Minibinder mutations against an SMI1/KNR4 family protein

The target is an SMI1/KNR4 family protein from Gemmata.

Target sequence: MTEADWLLCNDPLTLFAYLGIIRDRKARLFGVACVRRVMACLLDERSRRAVEISERFADKRASRRILAAARREAYSAFRAADQIAAHASVVALNASARGSEAHTLTVGTAGCAVSLITHLQGDDVGLAERQAHVNLLRDVFGNPFRPVTFSPSWRTSTAVTLAAQMYESRDFGAMPILADALQDAGCDSADVLDHCRGPGPHVRGCWVVDLVLGKE

Starting binder sequence: MTMKEVIRKFIKKPDFIAEFKFAAYLLEKSRKKKIDLTFDDYDKIMKKYLKIYKEVKKELKEEAKQ

This is the structural model for those sequences.
Amino acid sequence: MTEADWLLCNDPLTLFAYLGIIRDRKARLFGVACVRRVMACLLDERSRRAVEISERFADKRASRRILAAARREAYSAFRAADQIAAHASVVALNASARGSEAHTLTVGTAGCAVSLITHLQGDDVGLAERQAHVNLLRDVFGNPFRPVTFSPSWRTSTAVTLAAQMYESRDFGAMPILADALQDAGCDSADVLDHCRGPGPHVRGCWVVDLVLGKE
Amino acid sequence: MTMKEVIRKFIKKPDFIAEFKFAAYLLEKSRKKKIDLTFDDYDKIMKKYLKIYKEVKKELKEEAKQ
Repeated sequence: MTEADWLLCNDPLTLFAYLGIIRDRKARLFGVACVRRVMACLLDERSRRAVEISERFADKRASRRILAAARREAYSAFRAADQIAAHASVVALNASARGSEAHTLTVGTAGCAVSLITHLQGDDVGLAERQAHVNLLRDVFGNPFRPVTFSPSWRTSTAVTLAAQMYESRDFGAMPILADALQDAGCDSADVLDHCRGPGPHVRGCWVVDLVLGKE
Repeated sequence: MTMKEVIRKFIKKPDFIAEFKFAAYLLEKSRKKKIDLTFDDYDKIMKKYLKIYKEVKKELKEEAKQ
């Protein structure tokens, strides 16, 4: 796969196969981001809670025991489900997977979410959802053909405060302002600045936000 | 049918729905046979699913080259 192939690819499976080994936190946050796009379809509170706890677990804000308990409740929702609710329950179970299960957290979660939306809203909406997952993948994992060396001098209190506020609120509307702060700090990386100023999306796990906050 | 044969049947285009189809198959099978599919059993089976899924994907890729 060339960089041109990477940039034009519309298939999350092909992109994840090229990425190879990915960090569990990144995998989990990608899966959670996919589920947040369809959270309204997760009608059972136990399923929604498992996703919320999994997100906290990615940032060490929930224990393995708490994750396992929340996931057990989501399994109870799955056991009780009819076919439509079973779709939603499997999405939540995949997004809240316990150990080093990067394939389940990424491909499994995204695939089940596309399946759910395809079932509810038809093939055209399902294809659009798949493209949305590719866009999320690019936000979280960046471009593996263009590694970025992030200078500690770019990590000013202004940049860190902006990134932290966006991370905590999940409102990434200030990403262009983060670009200005990084540029003022001496950042000359077009890849970093263009990502911040581009159309997005941006989520918890965004590769630029993670570099600013020192997250991996 | 073996677990591998079931998984092979569910790996279709688009391949991304195979995991849901297998999970739904387990739920339906447990209800039909009146077997208590516990949370721990589900986790063990889905871990085995992932291993077999990867094996079947590799085999299908090799077959497509012949």

All structures and binding effects here are computed rather than measured, so they may be mistaken.

The first design puts F20T, L27W and Y42E into the starting binder, our initial reference, and predicted affinity falls sharply. The original side chains cover a largely nonpolar target patch including F78, V90 and L93. Shrinking, enlarging and charging them together plausibly spoils that fit, but the mutant has no reliable model to check.

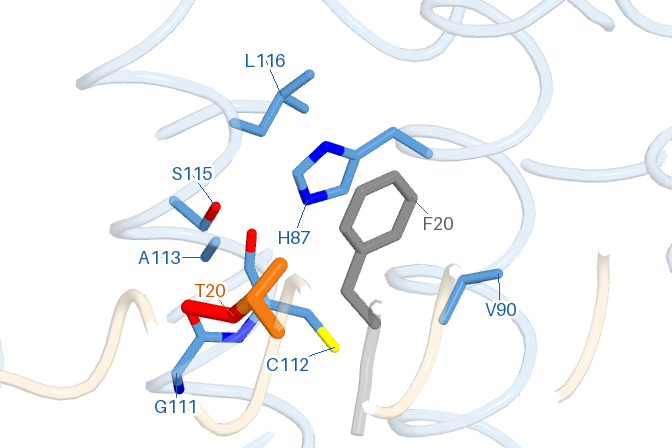
F20T near target H87, V90 and S115, with the old side chain gray, the new one orange and target residues blue. Throughout, dashed lines are the polar contacts of just the one model drawn; the text follows the consensus of the predictions, so the two can differ.

F20H, F39Y and Y42F together score far below the reference. Originally, binder F20 rests against target H87 and V90, while F39 and Y42 share target Y75. All remain aromatic, yet the binder cannot be placed with confidence, and the responsible mutation is unclear.

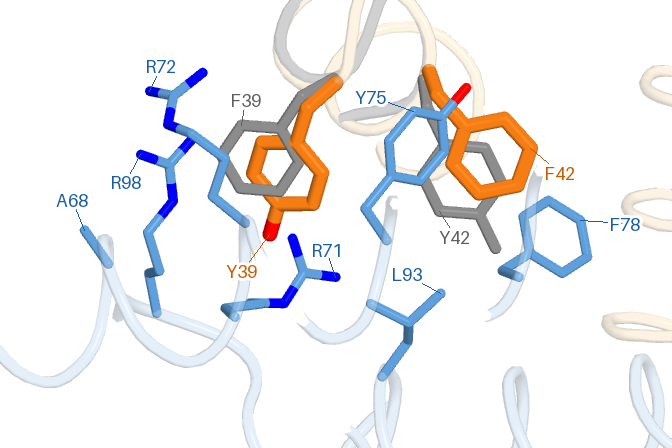
F39Y and Y42F overlaid on the reference pose, near target R71, Y75 and F78.

Combining R31K, F39Y and D43P is computed to be strongly unfavorable. Binder R31 had hydrogen-bonded to the target backbone at R79 and A81, and D43 had paired with target R71 and R98. Proline removes that charge and may disturb the helix, though the new geometry is uncertain.

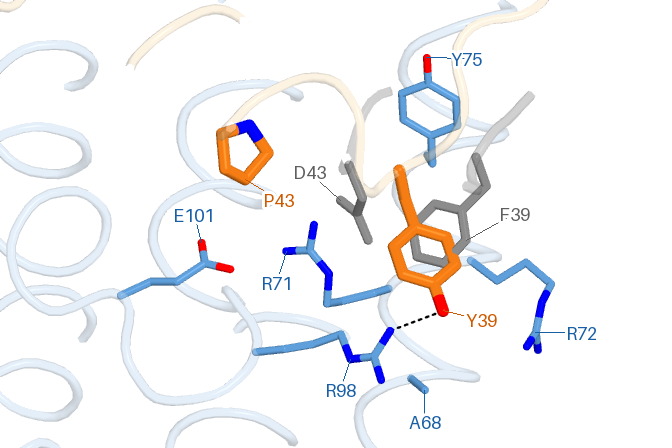
F39Y and D43P beside target R71, R72, Y75 and R98.

With E19V, D43L and Y53F, predicted affinity drops steeply. Binder E19 and Y53 only graze the target in the reference, making the loss of D43's salt bridges a reasonable suspect. No dependable complex emerges to confirm it.

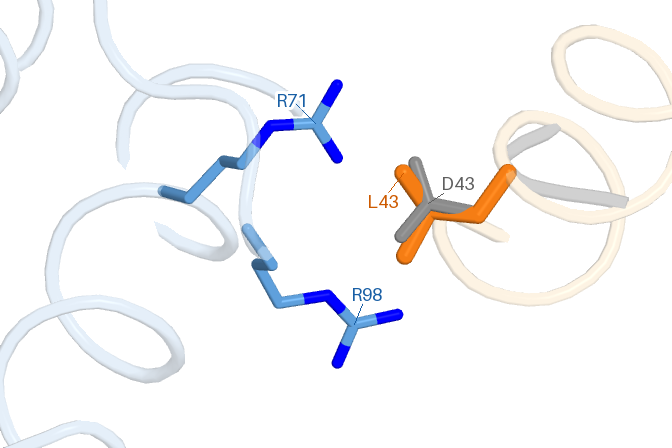
D43L overlaid on the reference pose, with target R71 and R98.

With F16Y, F20H and D43E, predicted affinity rises, and this design becomes the reference. Binder Y16 keeps the packing on target G111 and V114, extends it to P12, V107 and A110, and hydrogen-bonds to H133. Binder H20 still lies against target V90 while adding hydrogen bonds to H87 and S115. Binder E43 preserves the salt bridges to target R71 and R98. Rings that both pack and hydrogen-bond seem to suit this surface, although no single mutation can take the credit.

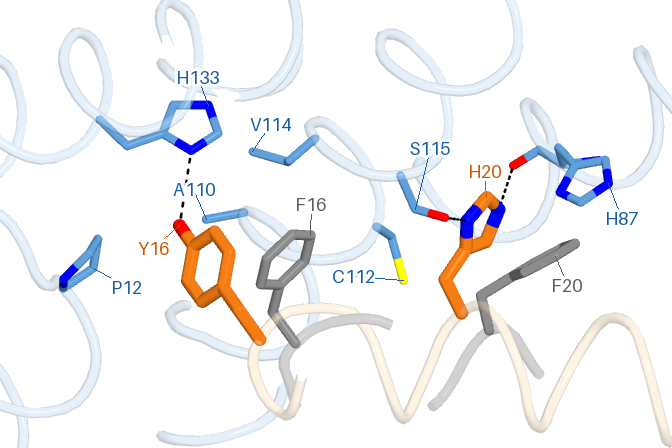
F16Y and F20H among target P12, H87, V114, S115 and H133.

F39W alone scores far below the new reference. The binder's phenylalanine fits against target R71, R72 and Y75. The larger indole probably cannot fit there, an inference since the mutant yields no trustworthy bound structure.

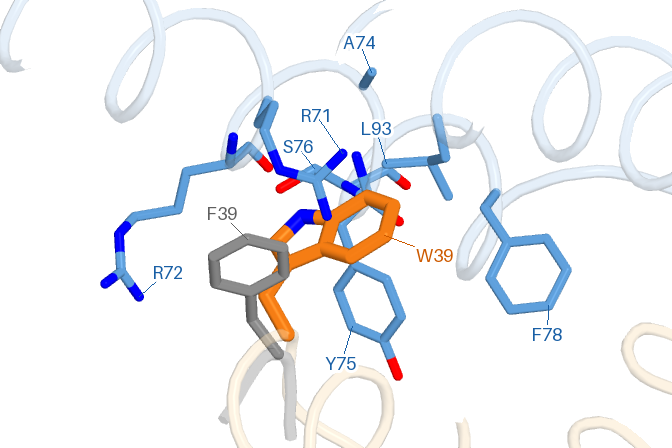
F39W overlaid on the reference pose, near target R71, R72 and Y75.

L50N is computed to be unfavorable. The binder trades leucine's packing on target H103 for hydrogen bonds to target E101 and T104, and its H20 loses a bond to the target H87 backbone. The new bonds may not repay the cost of stripping water from an amide.

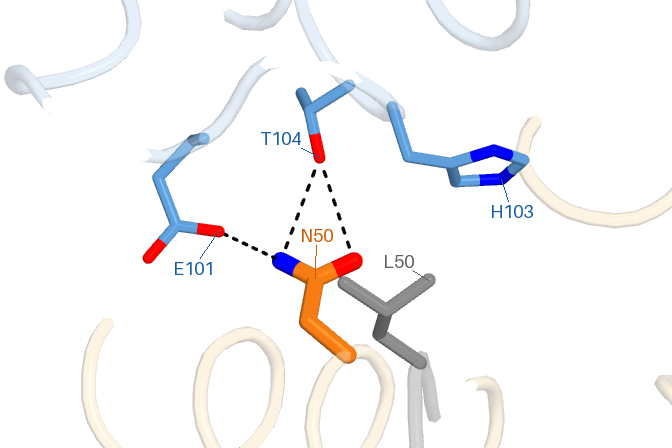
L50N beside target E101, H103 and T104.

Predicted affinity falls with I17T, D40E and L50K. Binder T17 keeps contact with target S115 but loses G111, and E40 drops the salt bridge to target R72. Binder K50 gives up target H103 to pair with E101 and hydrogen-bond to T104. These polar gains apparently fail to cover the combined losses.

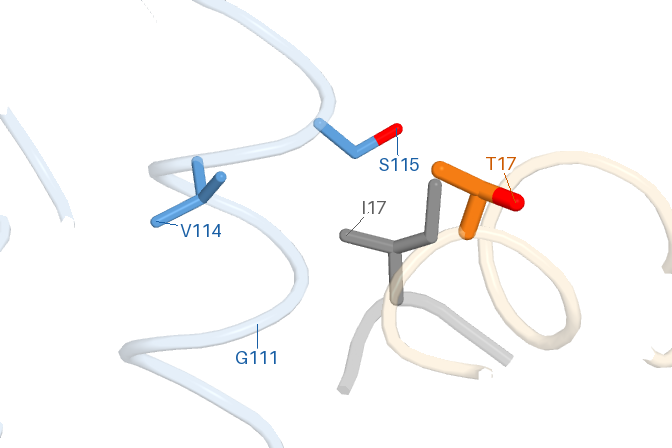
I17T near target G111, V114 and S115.

L37Y leaves predicted affinity about level and is not kept. This binder loop residue bonds through its backbone, which may explain the tolerance. Its bond to target Y75 survives and the one to R79 goes, while binder D36 picks up a salt bridge to that arginine.

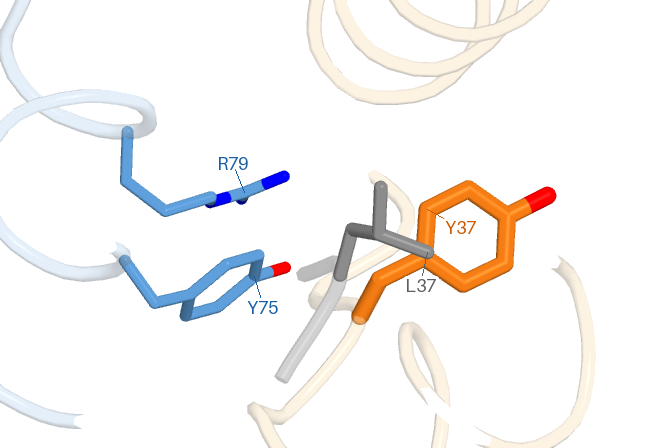
L37Y with target Y75 and R79.

A design with Y16W, T38M and Y53H scores far below the reference. Binder Y16 had been extensively packed and bonded to target H133, Y53 lay on target H103, and T38 hardly contributed. Tryptophan could crowd the tyrosine's site, but the mutant's placement is too uncertain to tell.

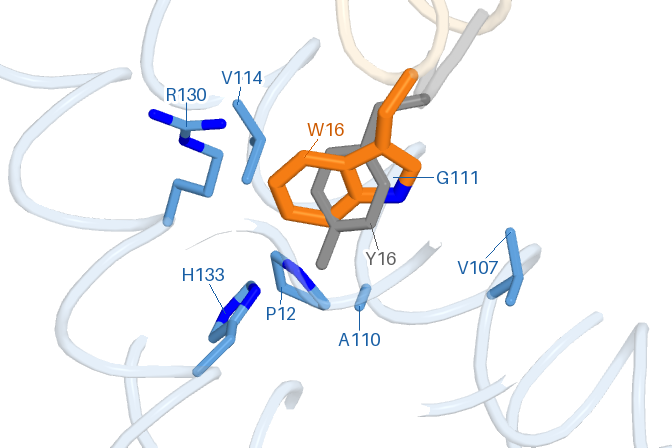
Y16W among target P12, V107, V114 and H133.

S30T, D36K and F39Y are computed to be very unfavorable together. In the reference, binder S30 hydrogen-bonds to target R79 and D36 sits near it, so lysine might be repelled. The ring packed against target Y75 changes too, and no credible model separates these effects.

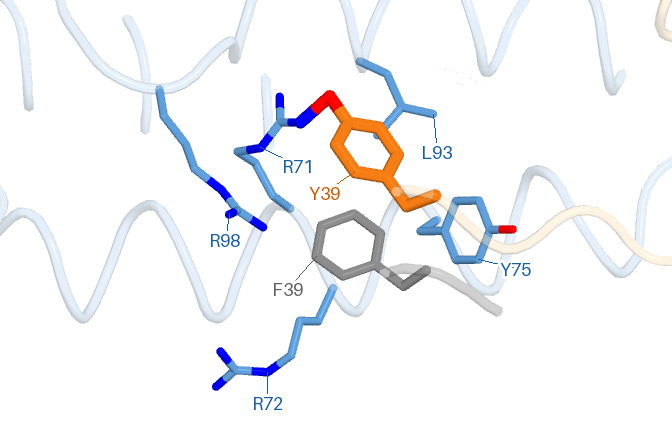
F39Y near target R71, R72, Y75 and L93.

E43R makes predicted affinity fall sharply. The binder's glutamate had formed salt bridges with target R71 and R98. Although the new arrangement is unresolved, repulsion from those arginines is the natural explanation.

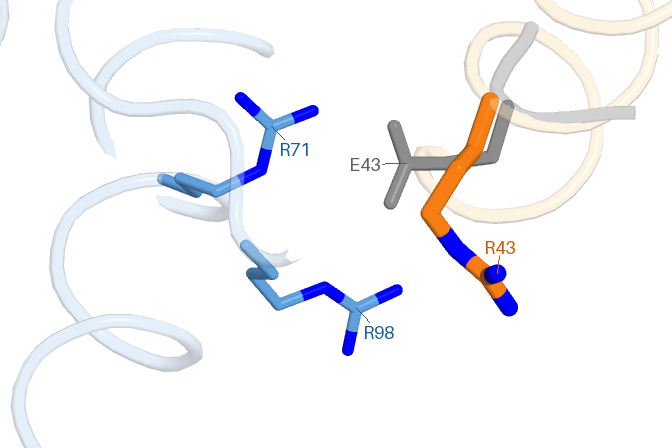
E43R overlaid on the reference pose, beside target R71 and R98.

L27V scores below the reference. Both side chains pack on target F78, while binder H20 loses its bond to the target H87 backbone and binder R31 gains one to that of F78. These contacts explain little; valine's shorter reach or lower helix propensity may matter.

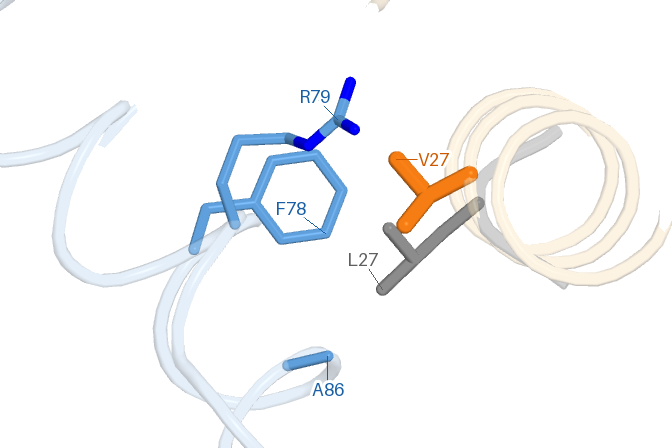
L27V near target F78, R79 and A86.

On its own, F39Y is computed to be unfavorable. Tyrosine touches the same target residues, R71, R72 and Y75, so contacts give no clear cause. Its hydroxyl gains no hydrogen bond to the target and may be awkward to accommodate.

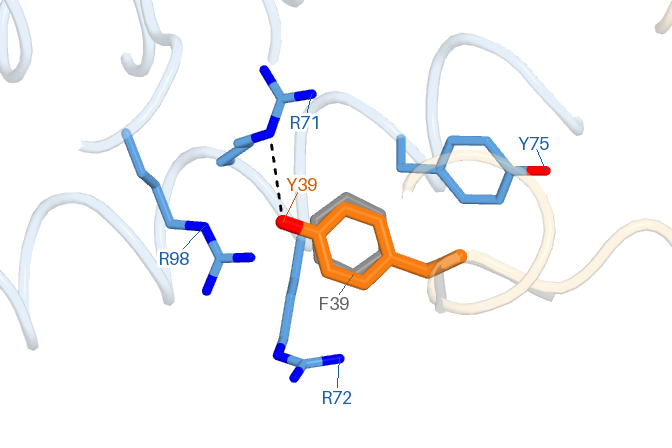
F39Y against target R71, R72 and Y75.

With A24M, predicted affinity rises greatly, and the mutation joins the reference. Alanine, in the binder's second helix, scarcely reached target H87, whereas methionine packs against both A86 and H87. Its long, flexible, nonpolar side chain likely fills space that was left open.

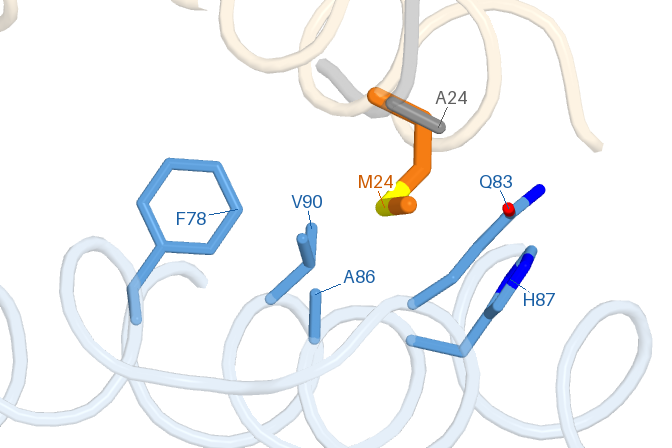
A24M beside target Q83, A86 and H87.

H20N, S30M and D36E score far below this updated reference. Binder N20 still hydrogen-bonds to target H87 and S115 but loses the ring's packing on H87 and V90. Binder M30 and E36 engage target R79 through packing and a salt bridge, while L27 leaves it. Losing the ring is a plausible cause, though it is not isolated.

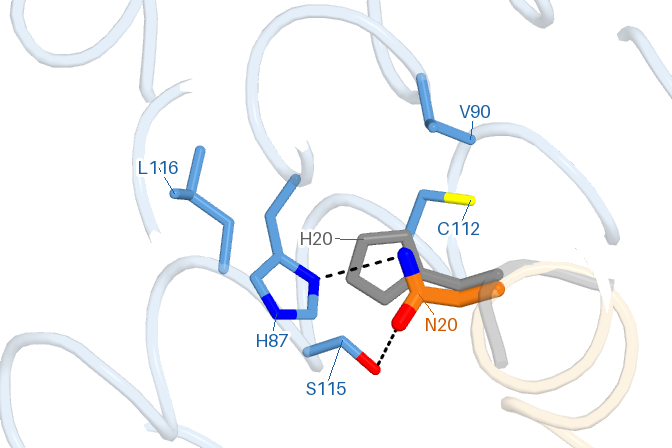
H20N among target H87, V90, C112 and S115.

For L27Y, L50F and Y53I, predicted affinity falls. Binder Y27 gains packing on target Q83 and A86 and hydrogen bonds to the nearby backbone. However, binder F50 shifts from target H103 to E101 and T104, and I53 only brushes H103. Uncovering that histidine may outweigh the gains.

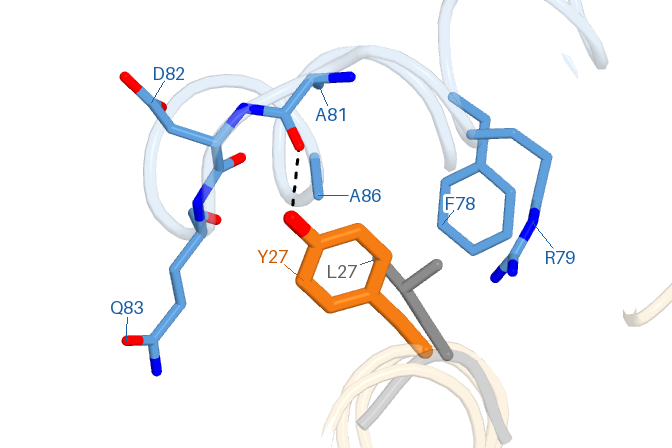
L27Y near target F78, A81, Q83 and A86.

K29Q scores about even with the reference and is not adopted. Neither side chain makes a lasting contact with the target, consistent with the neutral result.

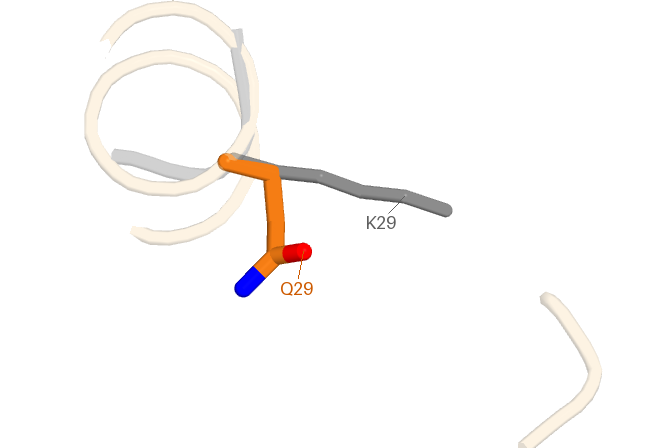
K29Q, with no target residue close enough to draw.

The best design overall carries F16Y, F20H, A24M and D43E. It scores far above the start, and its interface is predicted with confidence.

Final binder sequence: MTMKEVIRKFIKKPDYIAEHKFAMYLLEKSRKKKIDLTFDDYEKIMKKYLKIYKEVKKELKEEAKQ

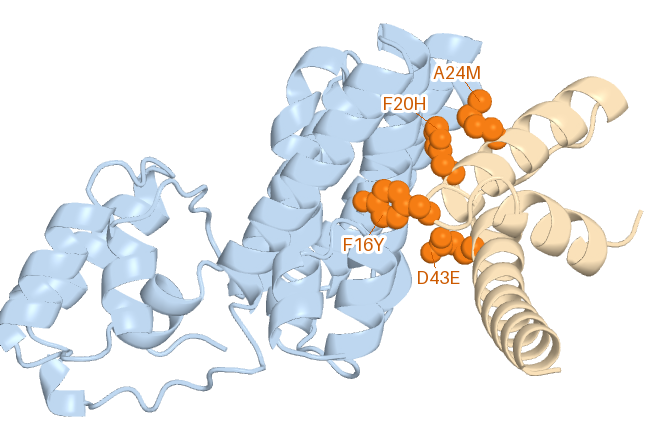
The final complex, with the target pale blue, the binder pale orange and the mutated side chains as orange spheres.

The predictions favor a binder that adds hydrogen bonds while keeping its packing. That means tyrosine at binder position 16, reaching target H133, and histidine at 20, against target H87 and S115, though these are supported as a set with E43. The clearest individual gain is methionine at 24, covering target A86 and H87. Binder position 43 appears to need an acid facing target R71 and R98, and 39 prefers phenylalanine against target R71, R72 and Y75. Binder L27 and Y42 on target F78, and L50 and Y53 on target H103, round out the packing.

The same predictions argue against a positive charge at binder position 43, a larger or hydroxylated ring at 39, valine at 27, and exchanging the leucine at 50 for polar contacts. Positions 29 and 37 tolerate the substitutions tried, with no computed benefit.